The starting design is a 65-residue helical minibinder that lies across a helix and several neighbouring loops and strands of its target, a DNA primase/polymerase bifunctional N-terminal domain-containing protein from Streptomycetaceae.

Target sequence: MAPRSVVDTDMQDLAARVRSLMDLINGRPMCLPLGGQFFDIVTTANGDAARAVVRLLDEQQVDGCGPVIDDPAHGRFHWLVPPGSSTRWAPHRYAICLGRPHEITLPPLDQLEPPGSYWLRPLTASRLVPTAPLRDFLDRFQPTPPPHEALLAAELKAV

Starting binder sequence: DFNRMFEFLSLLKRLKELADFLADDDGDGEEKEEKKEEALRILRIIEENFPDILDESEEFREILQ

A model of the two together, with the target as the first chain:
Amino acid sequence: MAPRSVVDTDMQDLAARVRSLMDLINGRPMCLPLGGQFFDIVTTANGDAARAVVRLLDEQQVDGCGPVIDDPAHGRFHWLVPPGSSTRWAPHRYAICLGRPHEITLPPLDQLEPPGSYWLRPLTASRLVPTAPLRDFLDRFQPTPPPHEALLAAELKAV
Amino acid sequence: DFNRMFEFLSLLKRLKELADFLADDDGDGEEKEEKKEEALRILRIIEENFPDILDESEEFREILQ
Repeated sequence: MAPRSVVDTDMQDLAARVRSLMDLINGRPMCLPLGGQFFDIVTTANGDAARAVVRLLDEQQVDGCGPVIDDPAHGRFHWLVPPGSSTRWAPHRYAICLGRPHEITLPPLDQLEPPGSYWLRPLTASRLVPTAPLRDFLDRFQPTPPPHEALLAAELKAV
Repeated sequence: DFNRMFEFLSLLKRLKELADFLADDDGDGEEKEEKKEEALRILRIIEENFPDILDESEEFREILQ
């Protein structure tokens, strides 16, 4: 059996190092600032009303609902919406929209199931949750009102 | 509009495709060299433009060496 060329070994070593990097990134939480060129967050209760909104957005929107985190420890959904949504968000009884200067700790990108916070709808390269349709459905389905903004901001850091 | 998280995730997706290609024993050596160069460019882009997303841990630096 002939030995592999030095070039083939080098390519396989690089591929293995790249895979290690991707496993590290996908398997760890990520702390990001809200706003700017990332996203803002709408936070709601995670009960049956909010779950219905997720399903309706999945059906209504061509590319589905967009990324949603379920935080079962606190009973929250966190919806990733376009950055700047919080500056245009009027007060809402059933949801609070947070942006700058808050931060969020995202669950690992590959965490798609409990236990802990996980992606009810995954974060992909293609879309965020559309803020206006989300708000319209929240008006209709009226999930349990969330607690005040300061508590939710602290919870985002602890996700 | 430009979204940094979307760009980062797109680069990771491409990097995975390149890693899979480079690990394939059957590939053309010249094509593998071109893909290697693209993977190294993407790694440099990630290191230079997304340090705030990457933890600056020793683990990341060791992988990128």

All structures and outcomes here are computed predictions, with no binding measured. Each design is built on, and compared with, the best one so far, called the baseline.

Binder Ser10 grazes target Ala125, and binder Leu43, in the second helix, only just reaches target Leu14, Val18 and Leu21. Is binding enhanced by Ser10 to Arg with Leu43 to Phe? No, predicted binding is essentially unaltered, and the baseline stays. Arg10 hydrogen-bonds to the backbone of target Ala125, and Phe43 rests against target Leu14, Arg17, Val18 and Leu21. The added contacts bring no evident net gain.

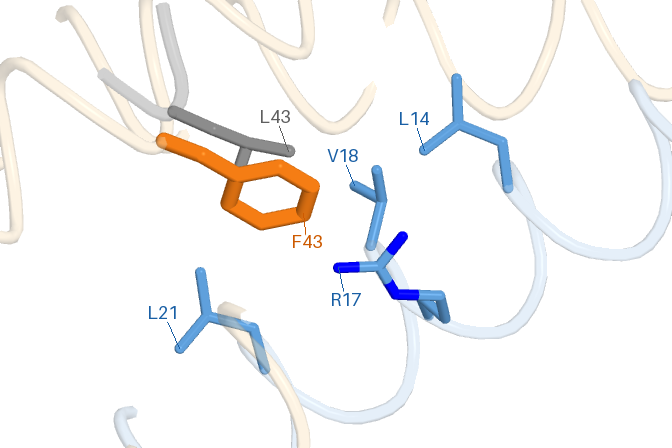
Leu43 to Phe beside target Leu14, Arg17, Val18 and Leu21, with the old side chain gray, the new one orange and the target blue. Only one of the repeated predictions is pictured each time, with dashes for its possible hydrogen bonds; the text goes by what most predictions agree on, which may be fewer bonds.

Binder Leu22, in the first helix, touches target Met11, while binder Ser57, in a loop, skims target Arg28. Does Leu22 to Met with Ser57 to Asn improve or worsen binding? The pair improves it in the prediction and becomes the baseline. Binder Met22 reaches target Met11, Leu14 and Ala15, while Asn57 meets target Met30 and hydrogen-bonds to the Cys31 backbone. Broader nonpolar packing, the new hydrogen bond or both could be responsible.

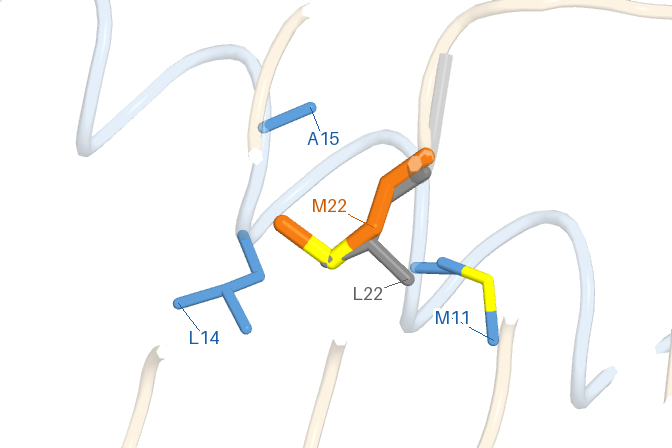
Leu22 to Met, with target Met11, Leu14 and Ala15.

Binder Ile53, in the third helix, sits against target Leu32 and Phe38. Is binding up, down or flat after Ile53 to Arg? Predicted binding is far down. The binder cannot be placed reliably, so its new contacts are unknown. A long, charged side chain probably suits this hydrophobic patch poorly.

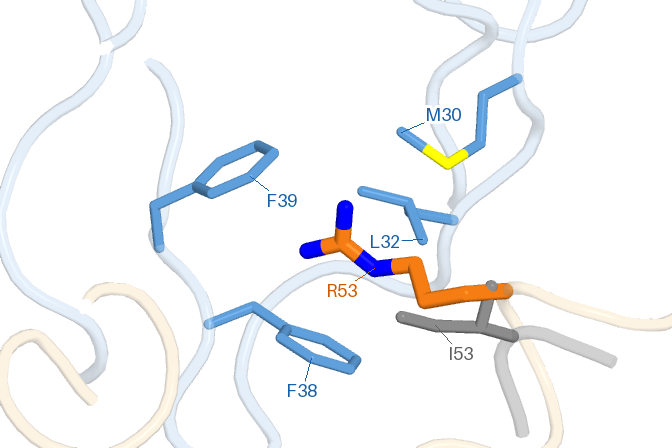
Ile53 to Arg, laid onto the earlier design's pose, with target Met30, Leu32, Phe38 and Phe39.

Binder Lys36, in the second helix, forms a salt bridge with target Asp10 and lies along Met11 and Leu14. Does Lys36 to Arg weaken the interaction? No, the modelled interaction is essentially unaffected, and lysine stays. Arg36 keeps both nonpolar contacts without the salt bridge, which suggests that this charge pair contributes little.

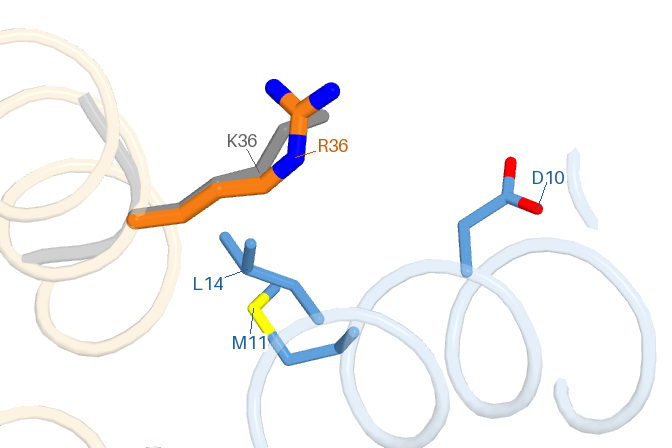
Lys36 to Arg, with target Asp10, Met11 and Leu14.

One turn along, binder Leu40 touches target Leu14. Does Leu40 to Tyr weaken or strengthen the binder's grip? It strengthens the predicted grip, and Tyr40 joins Met22 and Asn57 in the baseline. Tyrosine keeps the contact with target Leu14 and adds a hydrogen bond to Asp10. A ring tipped with a hydroxyl seems well suited to this boundary between nonpolar and charged surface.

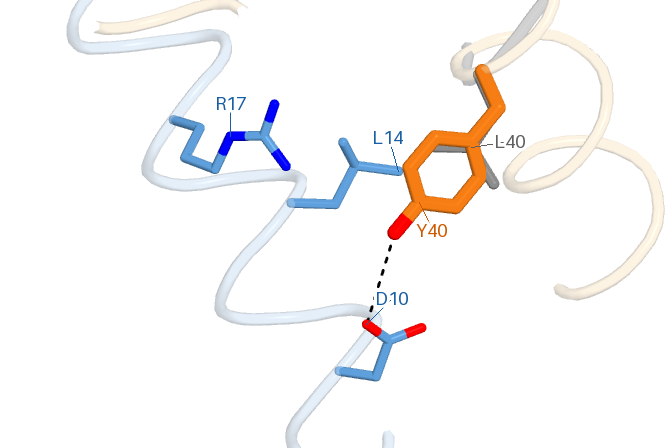
Leu40 to Tyr, with target Asp10, Leu14 and Arg17.

Binder Met5, in the first helix, nestles among target Leu32, Phe38, Phe39 and Leu123. Binder Phe60, in the fourth, covers target Leu21, Leu24, Ile25 and Met30. Is binding enhanced by Met5 to Ile with Phe60 to Ile? No, it is predicted to diminish. Ile60 keeps the same partners, but Ile5 retains only target Phe39. That points toward position 5, although this design cannot separate the substitutions.

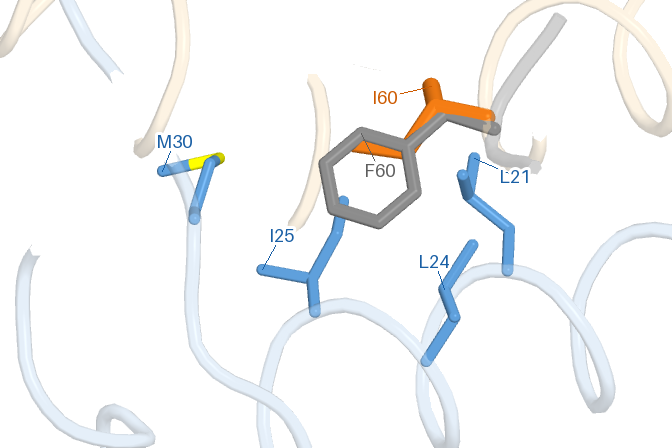
Phe60 to Ile, with target Leu21, Leu24, Ile25 and Met30.

Binder Met22 spans target Met11, Leu14 and Ala15. Does Met22 to Leu improve or worsen binding? It worsens computed binding. Leucine touches only target Met11, and binder Tyr40 loses its hydrogen bond to target Asp10. This lone reversal supports a role for methionine, whose longer, unbranched chain probably reaches further along the target helix.

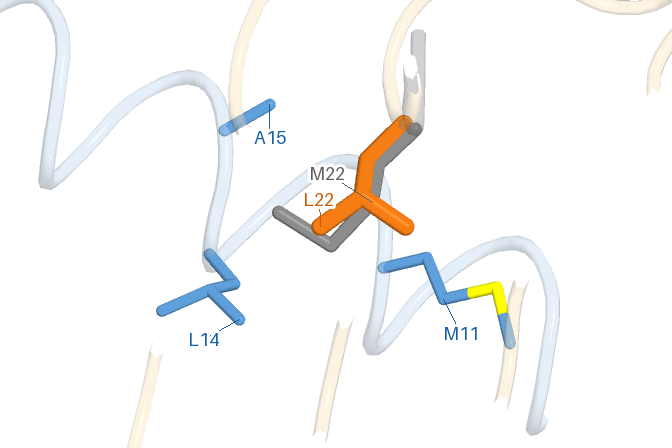
Met22 to Leu, with target Met11, Leu14 and Ala15.

Binder Phe6, in the first helix, lies along the target loop from Ala125 to Leu128. Is binding up, down or flat after Phe6 to Leu? It is sharply down in the prediction. Leu6 still meets target Ala125, Arg127 and Leu128 but loses Ser126. Hydrophobicity alone appears insufficient, perhaps because a broad, flat ring covers this loop better.

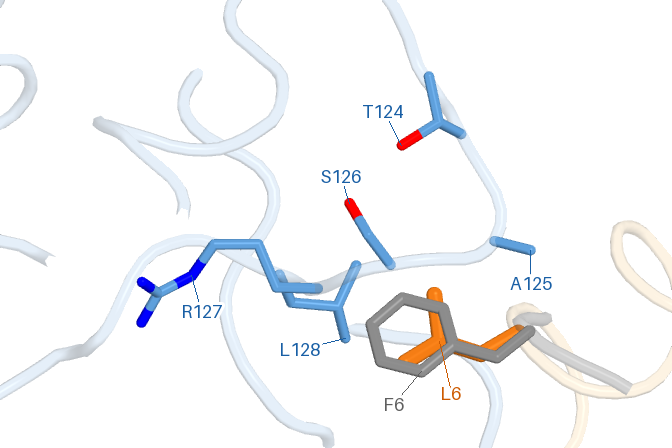
Phe6 to Leu, with the target loop from Thr124 to Leu128.

Binder Ile46, in the second helix, has no steady target contact, whereas binder Met22 meets target Met11, Leu14 and Ala15. Does Met22 to Leu with Ile46 to Leu weaken the interaction? Yes, the modelled interaction weakens. Leu22 merely brushes target Leu14, and Leu46 hardly reaches target Leu21. That faint new contact apparently cannot replace methionine's packing.

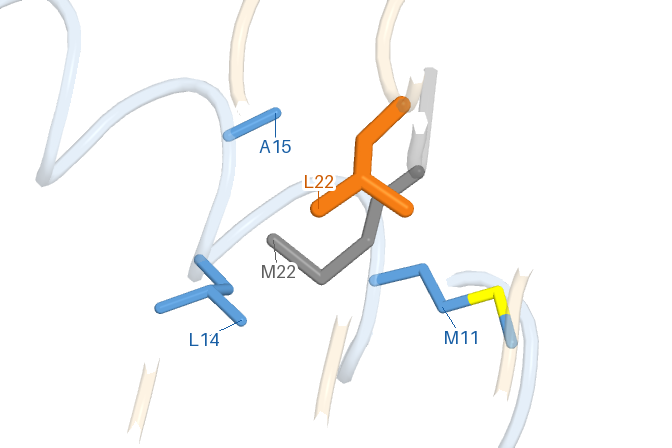
Met22 to Leu in this paired design, with target Met11, Leu14 and Ala15.

Binder Phe2, in the opening loop, has no lasting target contact in the baseline, while binder Leu9 presses on target Leu123, Thr124 and Ala125. Does Phe2 to Gly with Leu9 to Ile weaken or strengthen the grip? It greatly weakens the expected grip. Gly2 also finds no steady partner, and Ile9 only grazes target Leu109 and Leu123. Branching nearer the backbone may spoil the fit at position 9, or glycine may loosen the start of the helix.

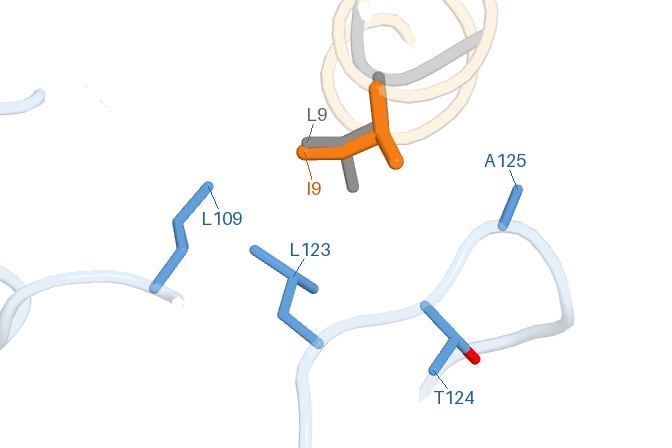
Leu9 to Ile, with target Leu109, Leu123, Thr124 and Ala125.

Binder Ala39, in the second helix, touches target Leu14, and binder Met5 contacts target Leu32, Phe38, Phe39 and Leu123. Is binding enhanced by Met5 to Ile with Ala39 to Val? No, predicted binding is greatly diminished. Val39 still meets target Leu14, but Ile5 keeps only the phenylalanines, and binder Leu9 slips off target Thr124 and Ala125. Poorer seating of the first helix is plausible, though valine's bulk may also matter.

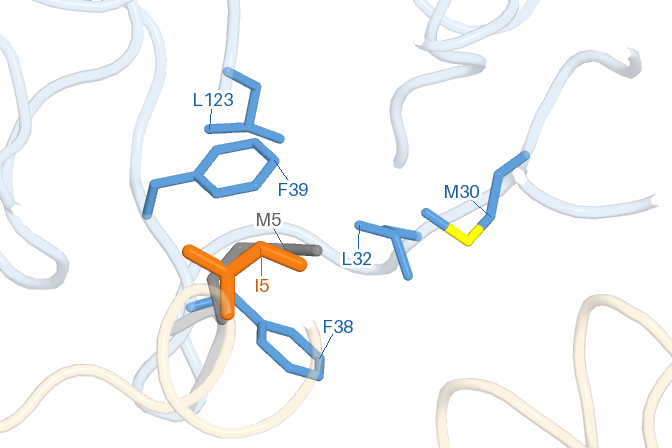
Met5 to Ile, with target Met30, Leu32, Phe38, Phe39 and Leu123.

The ring of binder Phe6 covers target Ala125 through Leu128. Does Phe6 to Arg improve or worsen binding? It worsens it in the prediction. Arg6 hydrogen-bonds to the backbone of target Ala125 and Ser126 but packs against Ala125 alone, and binder Asn3 loses its hydrogen bond to target Phe38. The new polar bonds may partly offset the missing ring, since the penalty is smaller than with leucine.

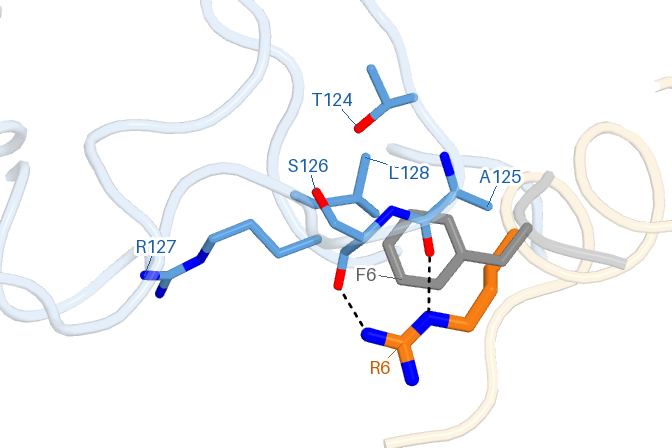
Phe6 to Arg, with target Thr124 through Leu128.

Binder Arg4, at the start of the first helix, hydrogen-bonds to the backbone of target Gly36 and leans on Gln37 and Phe38. Is binding up, down or flat after Arg4 to Gln? Computed binding is far down. Gln4 keeps the packing but loses the hydrogen bond, and binder Leu9 leaves target Thr124 and Ala125. Arginine's reach probably helps anchor this end of the helix.

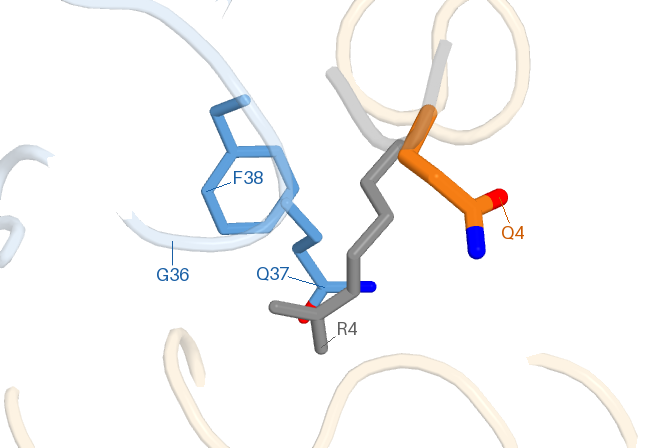
Binder Arg4 to Gln, with target Gly36, Gln37 and Phe38.

Binder Phe6 rests on target Ala125 through Leu128, and binder Met22 on target Met11, Leu14 and Ala15. Does Phe6 to Leu with Met22 to Leu weaken the interaction? Yes, the predicted interaction weakens severely. Leu6 holds only target Ala125 and Ser126, Leu22 holds only target Met11, and binder Arg4 loses its bond to target Gly36. Each substitution is unfavorable alone, and together they seem to loosen both ends of the helix.

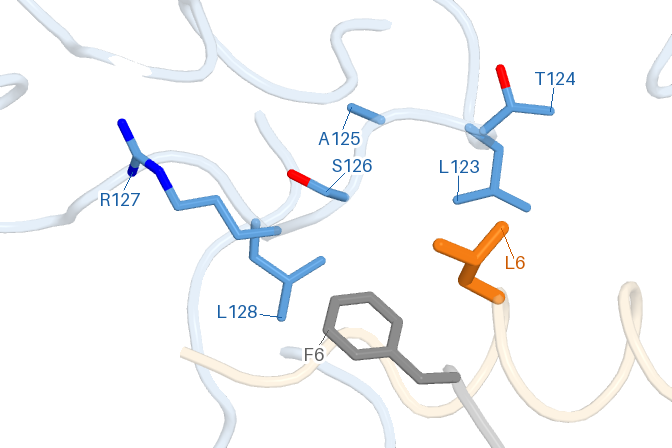
Phe6 to Leu, with target Leu123 through Leu128.

Binder Lys32, in the second helix, lies against target Met11. Does Lys32 to Val weaken or strengthen the grip? It weakens the modelled grip. Val32 still touches target Met11, so the local contacts do not explain the result. Elsewhere, binder Lys16 leaves target Met22 and binder Glu59 leaves target Leu24. Valine's poor helix-forming tendency might shift the fold.

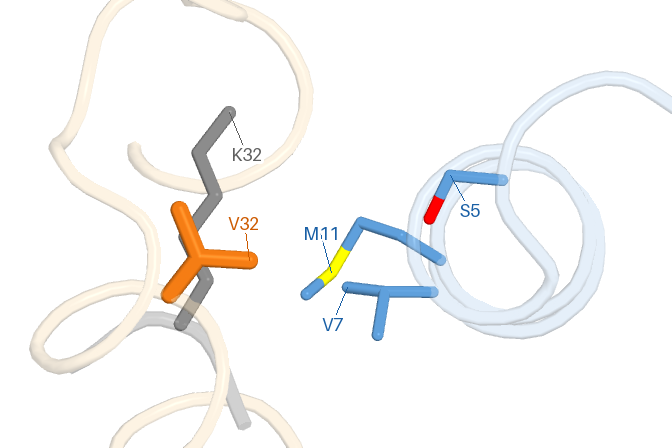
Lys32 to Val, with target Ser5, Val7 and Met11.

Binder Asn57 touches target Met30 and hydrogen-bonds to the Cys31 backbone. Is binding enhanced by Asn57 to Tyr? No, it is predicted to fall steeply. Tyr57 only skims target Leu24, Arg28, Met30 and Cys31, and the hydrogen bonds from binder Arg4 and Tyr40 disappear too. The bulky ring probably cannot approach the target backbone as the small amide does.

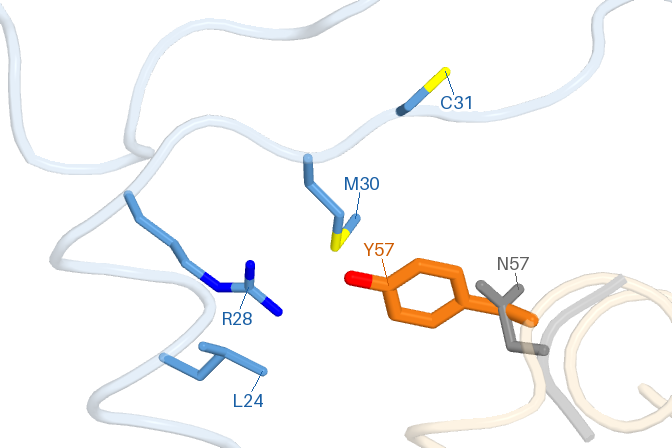
Asn57 to Tyr, with the old binder laid onto the new pose, beside target Leu24, Arg28, Met30 and Cys31.

Binder Met5 reaches target Leu32, Phe38, Phe39 and Leu123. Does Met5 to Ile, on its own, improve or worsen binding? It worsens predicted binding. Ile5 touches only target Phe39, and binder Leu9 loses target Thr124 and Ala125. A shorter, branched chain seems unable to fill this site. The larger loss when Ala39 to Val accompanies it suggests that valine adds a cost there.

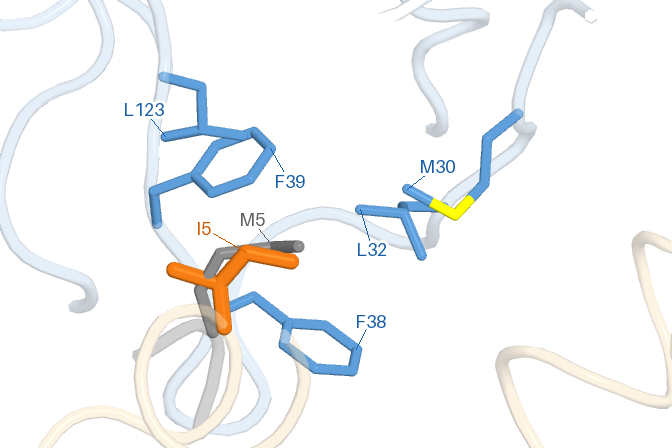
Met5 to Ile alone, with target Met30, Leu32, Phe38, Phe39 and Leu123.

Binder Lys13, in the first helix, has no steady target partner, while binder Phe6 lines target Ala125 through Leu128. Is binding up, down or flat after Phe6 to Leu with Lys13 to Glu? It is down in the prediction. Leu6 loses target Ser126, and Glu13 just brushes target Ala125. The missing ring is the likely cause, but the contacts leave it unclear why the drop is milder than with Phe6 to Leu alone.

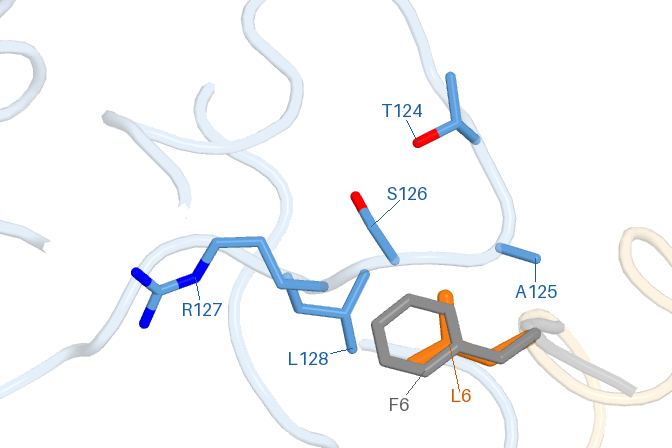
Phe6 to Leu in this paired design, with target Thr124 through Leu128.

The best design overall carries Leu22 to Met, Leu40 to Tyr and Ser57 to Asn. It is predicted to bind far better than the starting design, and its interface is modelled with confidence.

Final binder sequence: DFNRMFEFLSLLKRLKELADFMADDDGDGEEKEEKKEEAYRILRIIEENFPDILDENEEFREILQ

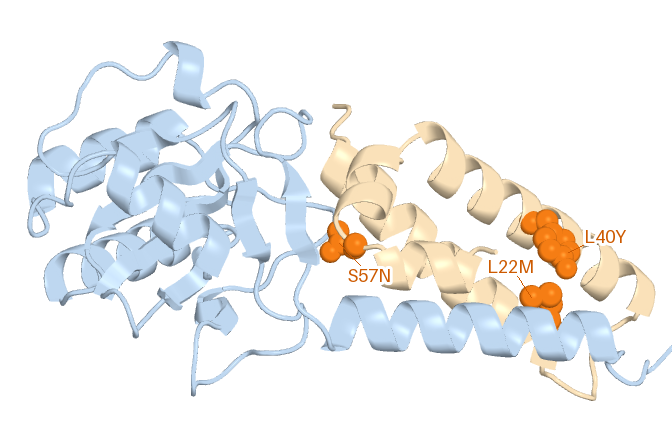
The whole final complex, with the target pale blue, the binder pale orange and the side chains that differ from the start as orange spheres.

Against this target, the predictions favor closely fitted hydrophobic side chains bordered by well-placed hydrogen bonds. Early in the binder's first helix, they favor arginine at 4 to reach the target Gly36 backbone, flexible methionine at 5 for the cluster around target Phe38 and Phe39, and phenylalanine's flat ring at 6 for the loop from target Ala125 to Leu128. Leucine at 9 probably helps, though it is never varied alone.

Along the target helix, they favor methionine at binder position 22 and tyrosine at 40, which serves both target Leu14 and Asp10. By the target strand from Met30 to Leu32, they favor nonpolar isoleucine at binder position 53 and a small hydrogen-bonding amide at 57.

The predictions argue against arginine at binder position 53, a bulky ring at 57, a shorter chain at 4, loss of the ring at 6, valine at 32 and branched replacements for the methionines at 5 and 22. Extra contacts alone, as at binder positions 10 and 43, need not improve predicted binding.